# Side-chain replacements in a nanobody against a single-stranded DNA-binding protein

The target is the single-stranded DNA-binding protein from Sphaerimonospora.

Target sequence: MHRNEVVLVGRLSMEPVHRDLPSGNVLTQWRLAVRRPAGHPGCQRSDAVECATFDDSVRDMLDGWRLDDVVEVEGALRRRWWRGGNRYEVEVSTARRVEEE

Starting nanobody, numbered sequentially along the chain: EVQLVESGGGLVQPGGSLRLSCAASGSIIDDGDMAWYRQAPGKGRELVAGISDTGKTAYADSVKGRFTISRDNAKNTLYLQMNSLRPEDTAVYYCAFVPYYGGLGERETYWGQGTLVTVSS

A model of the two together, with the target as the first chain:
């Protein structure tokens, strides 16, 4: 019914960090730099996109990622609470490194 | 801002039961774990039980089978049912909220003021 799908290809700008939670879940967070199309006047050249996952399988896919690796993520846009405000991030369901040909 | 107010502590005999409540106020209906911690005199604060936004739970070995954590998202309230209480359960019990989002320096756990539980033979 409702649709919320995000696919991004970008450069890893913050290596994944893992956080053990009291529930037993592990939350993994990282950041991508995603370039905007060329020629857009007045715009920043890239966007910093916050990514996160609770999924152990996705966490395992992140193994060996290094800064500046080009990676693809698929997931959903999520609004997260932060200090009485809101932040948006991609909750990732699939992740992989992208090899250039 | 997040405010957490615990209630339900008190004096109880060994083998008795208590139910702790934690009323959460502010904008904490967004994503985070909630948890109960306790601190006995002369000891460090330890995790008792945690619960995710979707209801996944974890317990310290010392309380498994005796304590049950639960969460009512509609009321923004966290509970701890404590059965078969023992003198070693005597501690100040703290409600905690652990937000999922925030930068590394902003991933602070929010704490209540605590409620005292005394189990006296």

All structures and binding effects described here come from prediction, and none has been measured.

1. The binder replacements Asp33His, Phe97Met, Gly102Pro and Tyr110Trp come out far behind the starting design, our first baseline, in the prediction. In that baseline, Asp33 of CDR1 hydrogen-bonds to the side chain and backbone of target Ser23, while Phe97 and Tyr110 of CDR3 lie against target Trp81. The mutant cannot be placed reliably on the target, so we cannot tell which change does the damage.

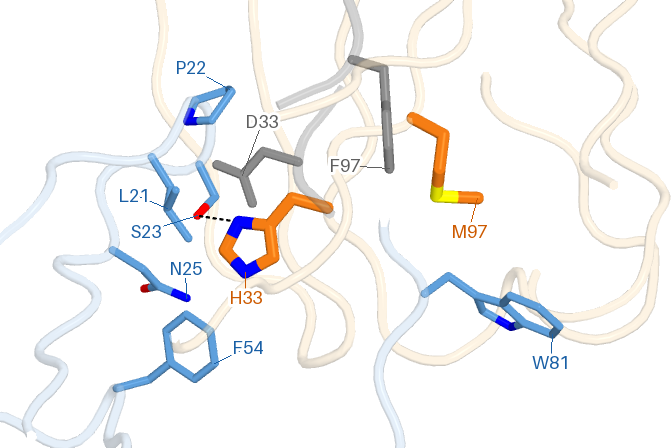
Asp33His and Phe97Met near target Pro22, Ser23 and Trp81, with old side chains gray, new ones orange and target residues blue. These views use one predicted model apiece and draw its polar contacts as dashes; only those that persist from model to model count as bonds in the text.

2. A mutant carrying Asp31Ser, Asp33Gln, Ser52Ala and Tyr100Ile ranks worse than the baseline. Ser31 gives up the salt bridge to target Arg80, although Gln33 preserves the hydrogen bonds to target Ser23. Ile100 still covers target Leu21, Leu27 and Phe54, but lacks the backbone hydrogen bonds that Tyr100 makes to target Arg19 and Gln29. The lost polar contacts may explain the decline.

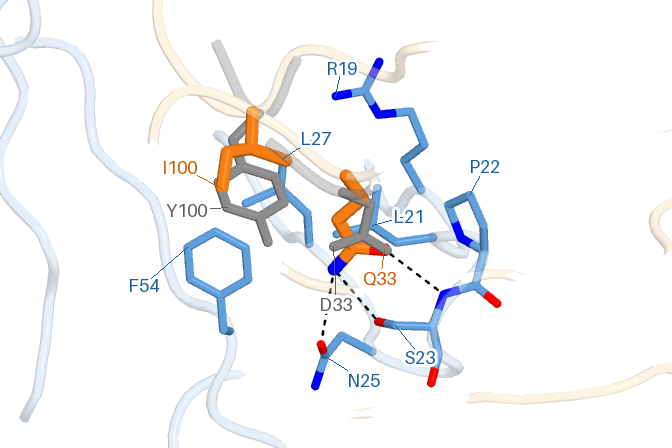
Tyr100Ile and Asp33Gln with target Arg19, Leu21, Ser23, Leu27 and Phe54.

3. Gly50Leu and Lys56Arg, both in CDR2, are computed to be strongly unfavorable together. In the baseline, Gly50 just grazes target Pro22 and Ser23, and Lys56 hydrogen-bonds to target Asn25. A leucine could crowd that target loop, but the mutant gives no trustworthy complex in which to check.

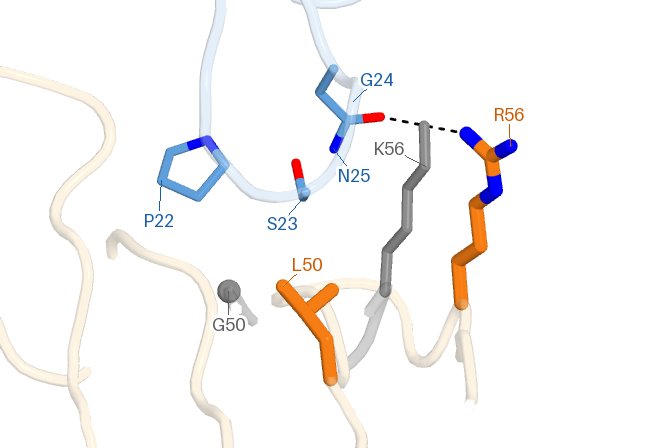
Lys56Arg and Gly50Leu beside target Pro22 through Asn25.

4. With Tyr101Arg and Leu104Asp in CDR3, the mutant comes out ahead in the prediction and becomes the baseline. Tyr101 rests against target Glu50, Arg80, Trp82 and Arg87, hydrogen-bonding to the last. Arg101 instead forms salt bridges with target Glu50 and Glu89 and lies along target Gln29 and Trp82. Asp104 only trades a glancing contact with target Val17 for one with Trp82. Charge pairing is the likelier source of the gain, though neither replacement is tested alone.

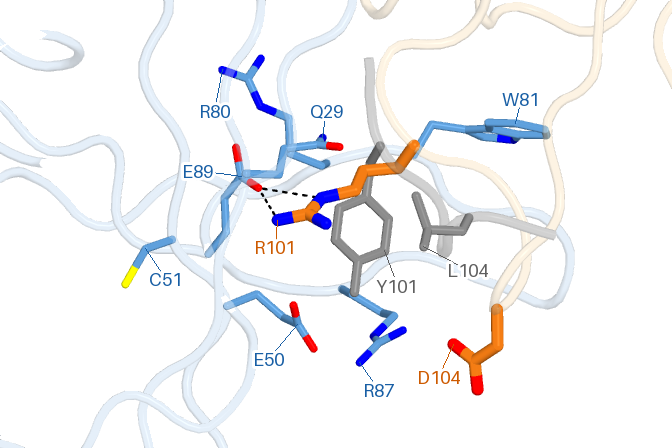
Tyr101Arg and Leu104Asp with target Gln29, Glu50, Arg80, Arg87 and Glu89.

5. Ser27Asn and Gly102Pro leave the ranking essentially unchanged and are not kept. Binder position 27, in CDR1, has no lasting contact with either side chain. Pro102 loses the glycine's backbone hydrogen bond to target Trp82, and the salt bridge from binder Glu108 to target Arg83 also goes. The contacts do not explain why these losses cost so little.

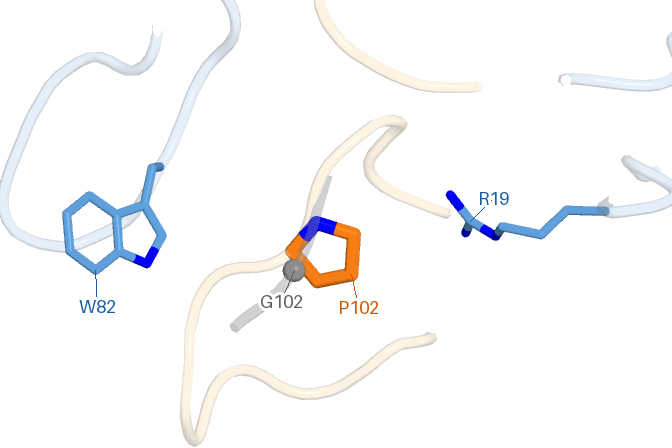
Gly102Pro with target Arg19 and Trp82.

6. The combination of Ile51Val, Tyr100Asp, Arg101Leu and Gly103Tyr ranks far worse. Asp100 keeps contact with target Phe54 but loses Leu21, Leu27 and its backbone hydrogen bonds, and Leu101 cannot pair with target Glu50 and Glu89. Binder Asp31 also lets go of target Arg80 and Trp81. New contacts from Tyr103 to target Glu50 and Arg87 apparently cannot make up for the missing salt bridges and a carboxylate on a hydrophobic patch.

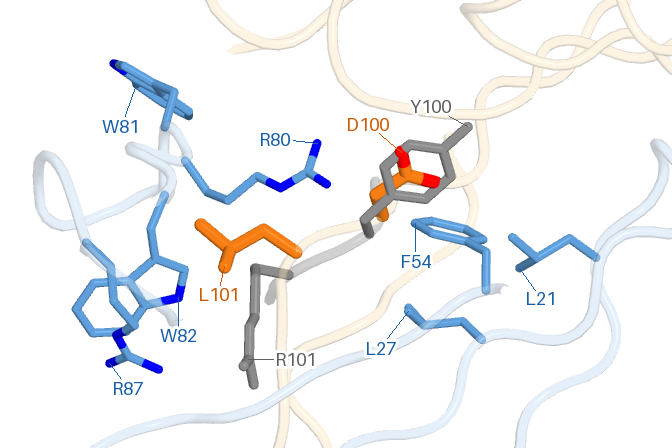
Arg101Leu and Tyr100Asp with target Leu21, Leu27, Phe54, Arg80, Trp82 and Arg87.

7. Ala35Met with Thr57Ile falls far behind in the prediction. Met35 sits against target Pro22 as the alanine does, and binder position 57 still only brushes target Ser23. Binder Asp31 loses a hydrogen bond to the backbone of target Trp81. Methionine may be too bulky here, but the contacts hardly account for so large a drop.

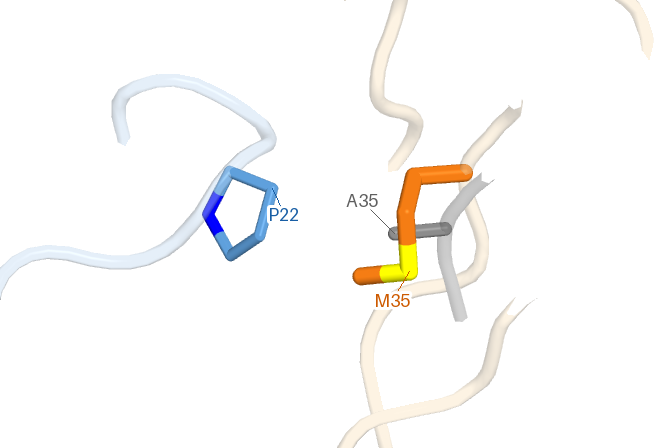
Ala35Met beside target Pro22.

8. Pairing Gly50Asp with Tyr100Leu is computed to be highly unfavorable. No dependable binding mode emerges, so we can only reason from the baseline. Aspartate would put a charge next to target Pro22, and leucine would take the aromatic ring away from target Leu21, Leu27 and Phe54. Either could be costly.

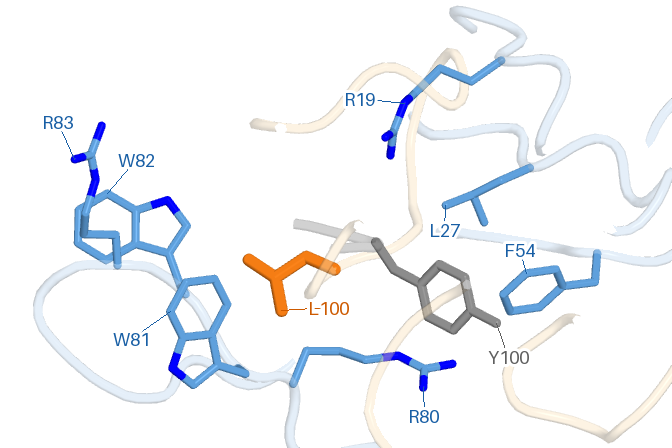
Tyr100Leu, with the mutant laid onto the baseline pose, near target Arg19, Leu27 and Phe54.

9. Gly50Ser and Glu108Lys together rank much worse than the baseline. Ser50 contacts target Pro22 and hydrogen-bonds to its backbone, but binder Ala58 leaves target Ser23, and binder Pro99 shifts from target Trp81 to Trp82. Lys108 loses the glutamate's salt bridge to target Arg83 and finds no steady partner. The charge reversal, a nudge to the whole interface from the serine, or both could be responsible.

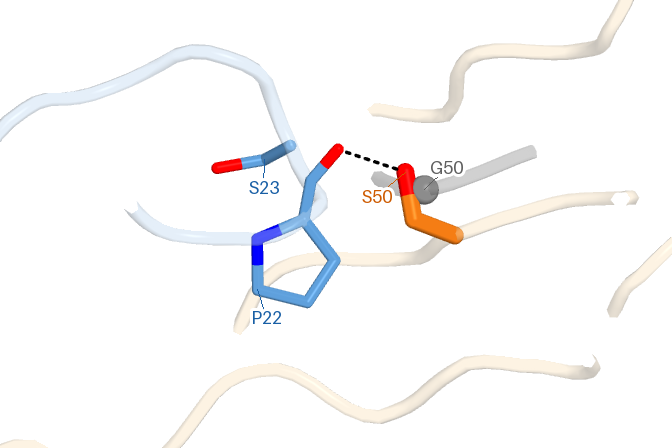
Gly50Ser with target Pro22 and Ser23.

10. The Gly50Asn and Thr57Asn mutant comes out far behind in the prediction. Both original residues lie at the edge of contact with target Ser23, and the mutant has no reliable docked arrangement. Every side chain tried so far at binder position 50 accompanies a large loss, which suggests that the target loop needs the space glycine leaves, although another replacement is always present.

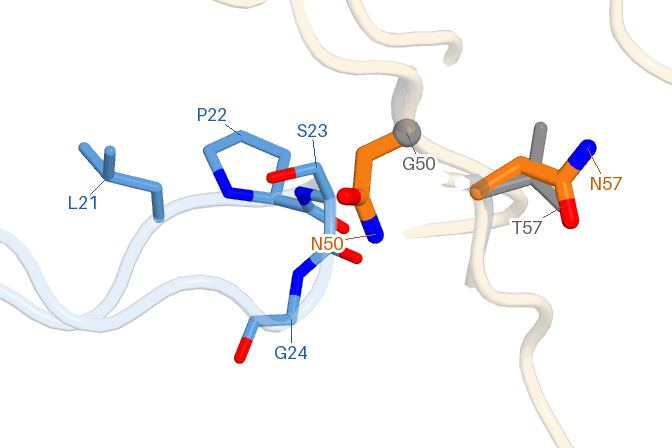
Gly50Asn and Thr57Asn, with the mutant laid onto the baseline pose, beside target Leu21 through Gly24.

11. Tyr100Phe with Gly102Asp ranks about level with the baseline, which stays. Phe100 reproduces the packing against target Leu21, Leu27 and Phe54 and the backbone hydrogen bonds to target Arg19 and Gln29, so the tyrosine hydroxyl looks dispensable. Asp102 loses the backbone hydrogen bond to target Trp82, while binder Val2 gains contact with target Trp81.

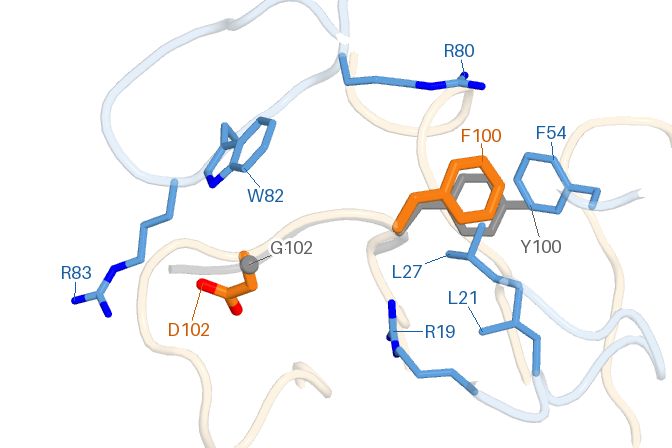
Tyr100Phe and Gly102Asp with target Arg19, Leu21, Leu27, Phe54, Trp82 and Arg83.

12. Arg101Thr, Gly102Pro, Glu106Pro and Arg107Leu are computed to be favorable as a set, and all pass into the baseline. Thr101 gives up the arginine's salt bridges but stays on target Trp82 and makes a backbone hydrogen bond to target Gln29. Pro102 now nestles against target Glu50, Arg80, Arg87 and Glu89, which it does not do in mutant 5, so its fit seems to depend on its neighbors. Pro106 only skims target Arg19, while Leu107 packs against it, plausibly relieving repulsion between two arginines. Binder Pro99 and Tyr100 lose their backbone hydrogen bonds, but Gly103 gains one to target Arg19 and Asp104 reaches target Met14. With the loop so rearranged, no single replacement can take the credit.

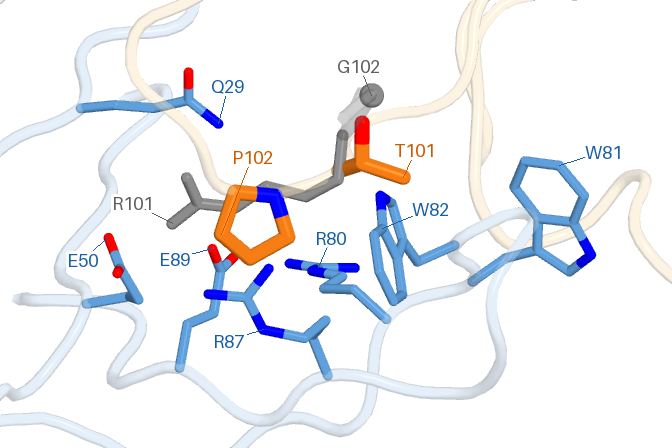
Arg101Thr and Gly102Pro with target Gln29, Glu50, Arg80, Trp82, Arg87 and Glu89.

13. Ile28Pro and Pro106Arg make no clear difference in the prediction and are left behind. Pro28 lies more fully against target Trp81 than the isoleucine does, and binder position 106 remains marginal to target Arg19. Binder Tyr100 and Thr101 gain contacts with target Arg80 and Trp81, respectively, while Gly103 and Asp104 lose theirs with target Arg19 and Met14. The gains and losses may simply cancel.

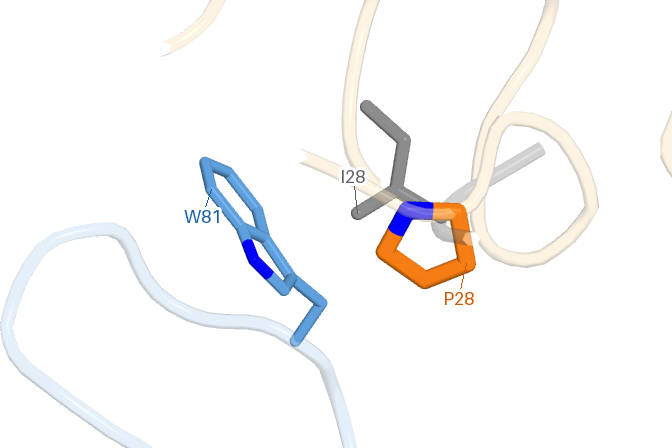
Ile28Pro beside target Trp81.

14. Introducing Tyr100Asn and Tyr110His makes the design rank far worse. Asn100 retains target Leu27 but not Leu21 or Phe54, and His110 no longer holds target Trp81. Binder Leu107 also comes off target Arg19, despite new contacts made by Pro102. Smaller, more polar side chains probably cover these nonpolar surfaces less well than the tyrosines do.

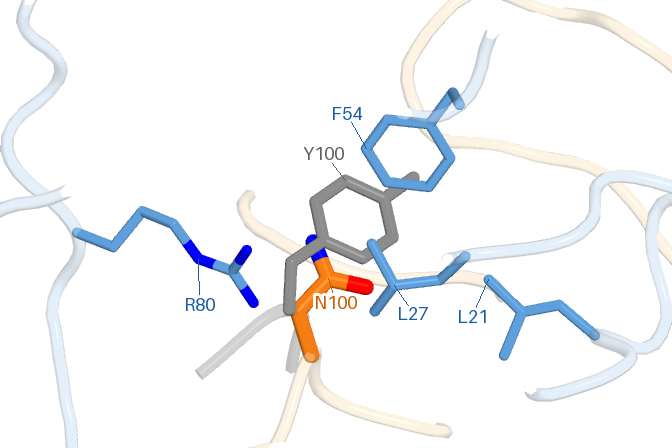
Tyr100Asn with target Leu21, Leu27, Phe54 and Arg80.

15. The prediction puts Asp31Phe, Gly50Arg, Ile51Lys and Ser52Ile, taken together, far behind. In the baseline, Asp31 leans on target Trp81, and binder residues 50 to 52 lightly touch the target around Ser23. The mutant's placement is too uncertain to interpret, although the result again fits a lack of room at position 50.

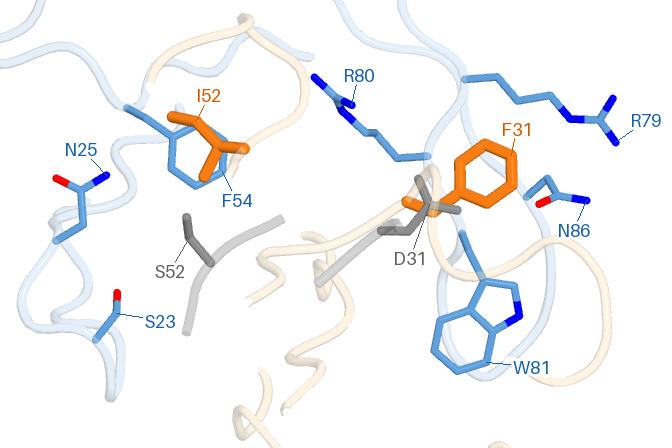
Asp31Phe and Ser52Ile with target Ser23, Asn25, Arg80 and Trp81.

16. A mutant with Lys56Tyr, Tyr100Phe, Thr101Phe and Asp104Tyr is computed to be unfavorable. Tyr56 loses the lysine's hydrogen bond to target Asn25. Phe101 contacts target Arg80 and Trp82, the backbone hydrogen bond to target Gln29 passes from it to Phe100, and Tyr104 meets target Arg31 instead of Met14. Since Phe100 keeps its packing and is tolerated in mutant 11, the other replacements are the likelier causes.

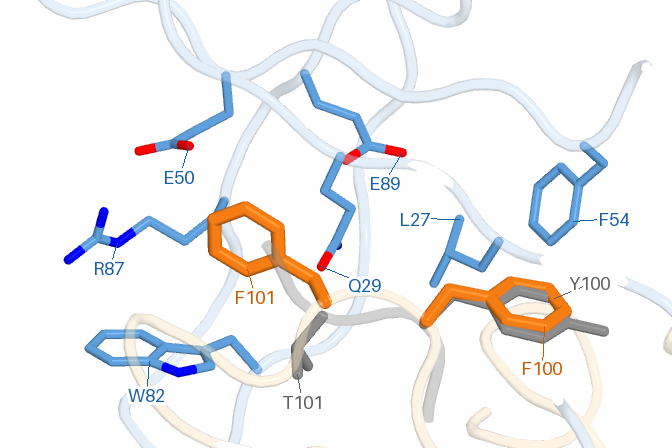
Tyr100Phe and Thr101Phe with target Leu27, Gln29, Phe54 and Trp82.

17. Ser27Asn with Asp104Gly ranks better, and both are carried forward. Asn27 still makes no steady contact. Gly104 gives up the aspartate's packing against target Met14, and its backbone hydrogen-bonds to target Arg19 and Gln29. Binder Pro102 gains a backbone hydrogen bond to target Arg87, and that of Gly103 switches from target Arg19 to Arg31. Glycine's conformational freedom probably lets the main chain settle against the target, though its effect is not separated from that of Asn27.

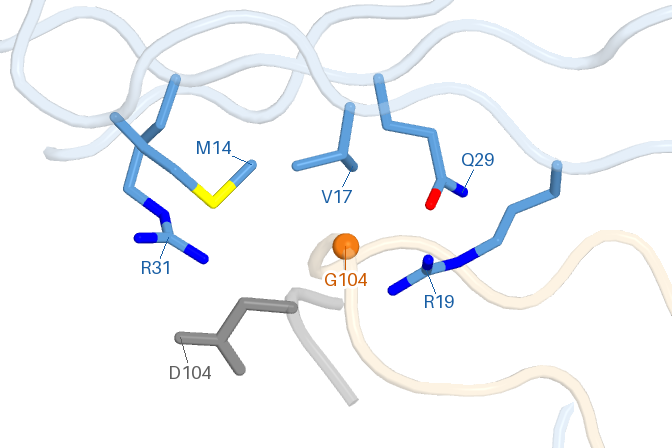
Asp104Gly with target Met14, Val17, Arg19, Gln29 and Arg31.

Mutant 17 is the best design overall, ranking far better than the start, with a confidently predicted interface. It differs from the starting nanobody by Ser27Asn, Tyr101Thr, Gly102Pro, Leu104Gly, Glu106Pro and Arg107Leu.

Final sequence: EVQLVESGGGLVQPGGSLRLSCAASGNIIDDGDMAWYRQAPGKGRELVAGISDTGKTAYADSVKGRFTISRDNAKNTLYLQMNSLRPEDTAVYYCAFVPYTPGGGPLETYWGQGTLVTVSS

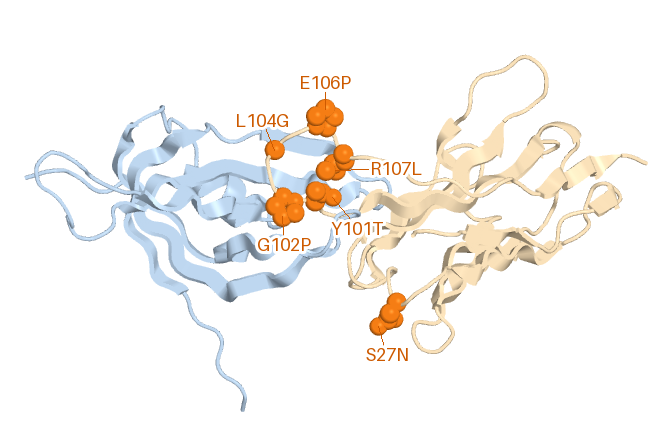
The whole final complex, with the target pale blue, the binder pale orange and the side chains that differ from the start as orange spheres.

The predictions favor a binder whose CDR3 combines nonpolar packing with main-chain hydrogen bonds. An aromatic ring at position 100, tyrosine or phenylalanine, suits the target patch around Leu21 and Phe54. Beyond it, the preferred loop has compact residues: Thr101 against target Trp82, Pro102 among target Glu50, Arg80, Arg87 and Glu89, and glycines at 103 to 105 offering their backbone to target Arg19, Gln29 and Arg31. The best design also sets an uncharged Leu107 beside target Arg19 and an acidic Glu108 opposite target Arg83.

Elsewhere, the predictions favor keeping target Trp81 surrounded by binder Val2, Ile28, Asp31, Phe97, Pro99 and Tyr110. The target loop at Pro22 and Ser23 is held by hydrogen bonds from binder Asp33 and packing from Ala35, Leu47, Ala58 and Val98, with Lys56 bonding to target Asn25 nearby. The changes to avoid appear to be any side chain at binder position 50, added bulk at 35, a small polar residue at 100 and a positive charge at 108, though each of these is inferred from mutants with more than one replacement.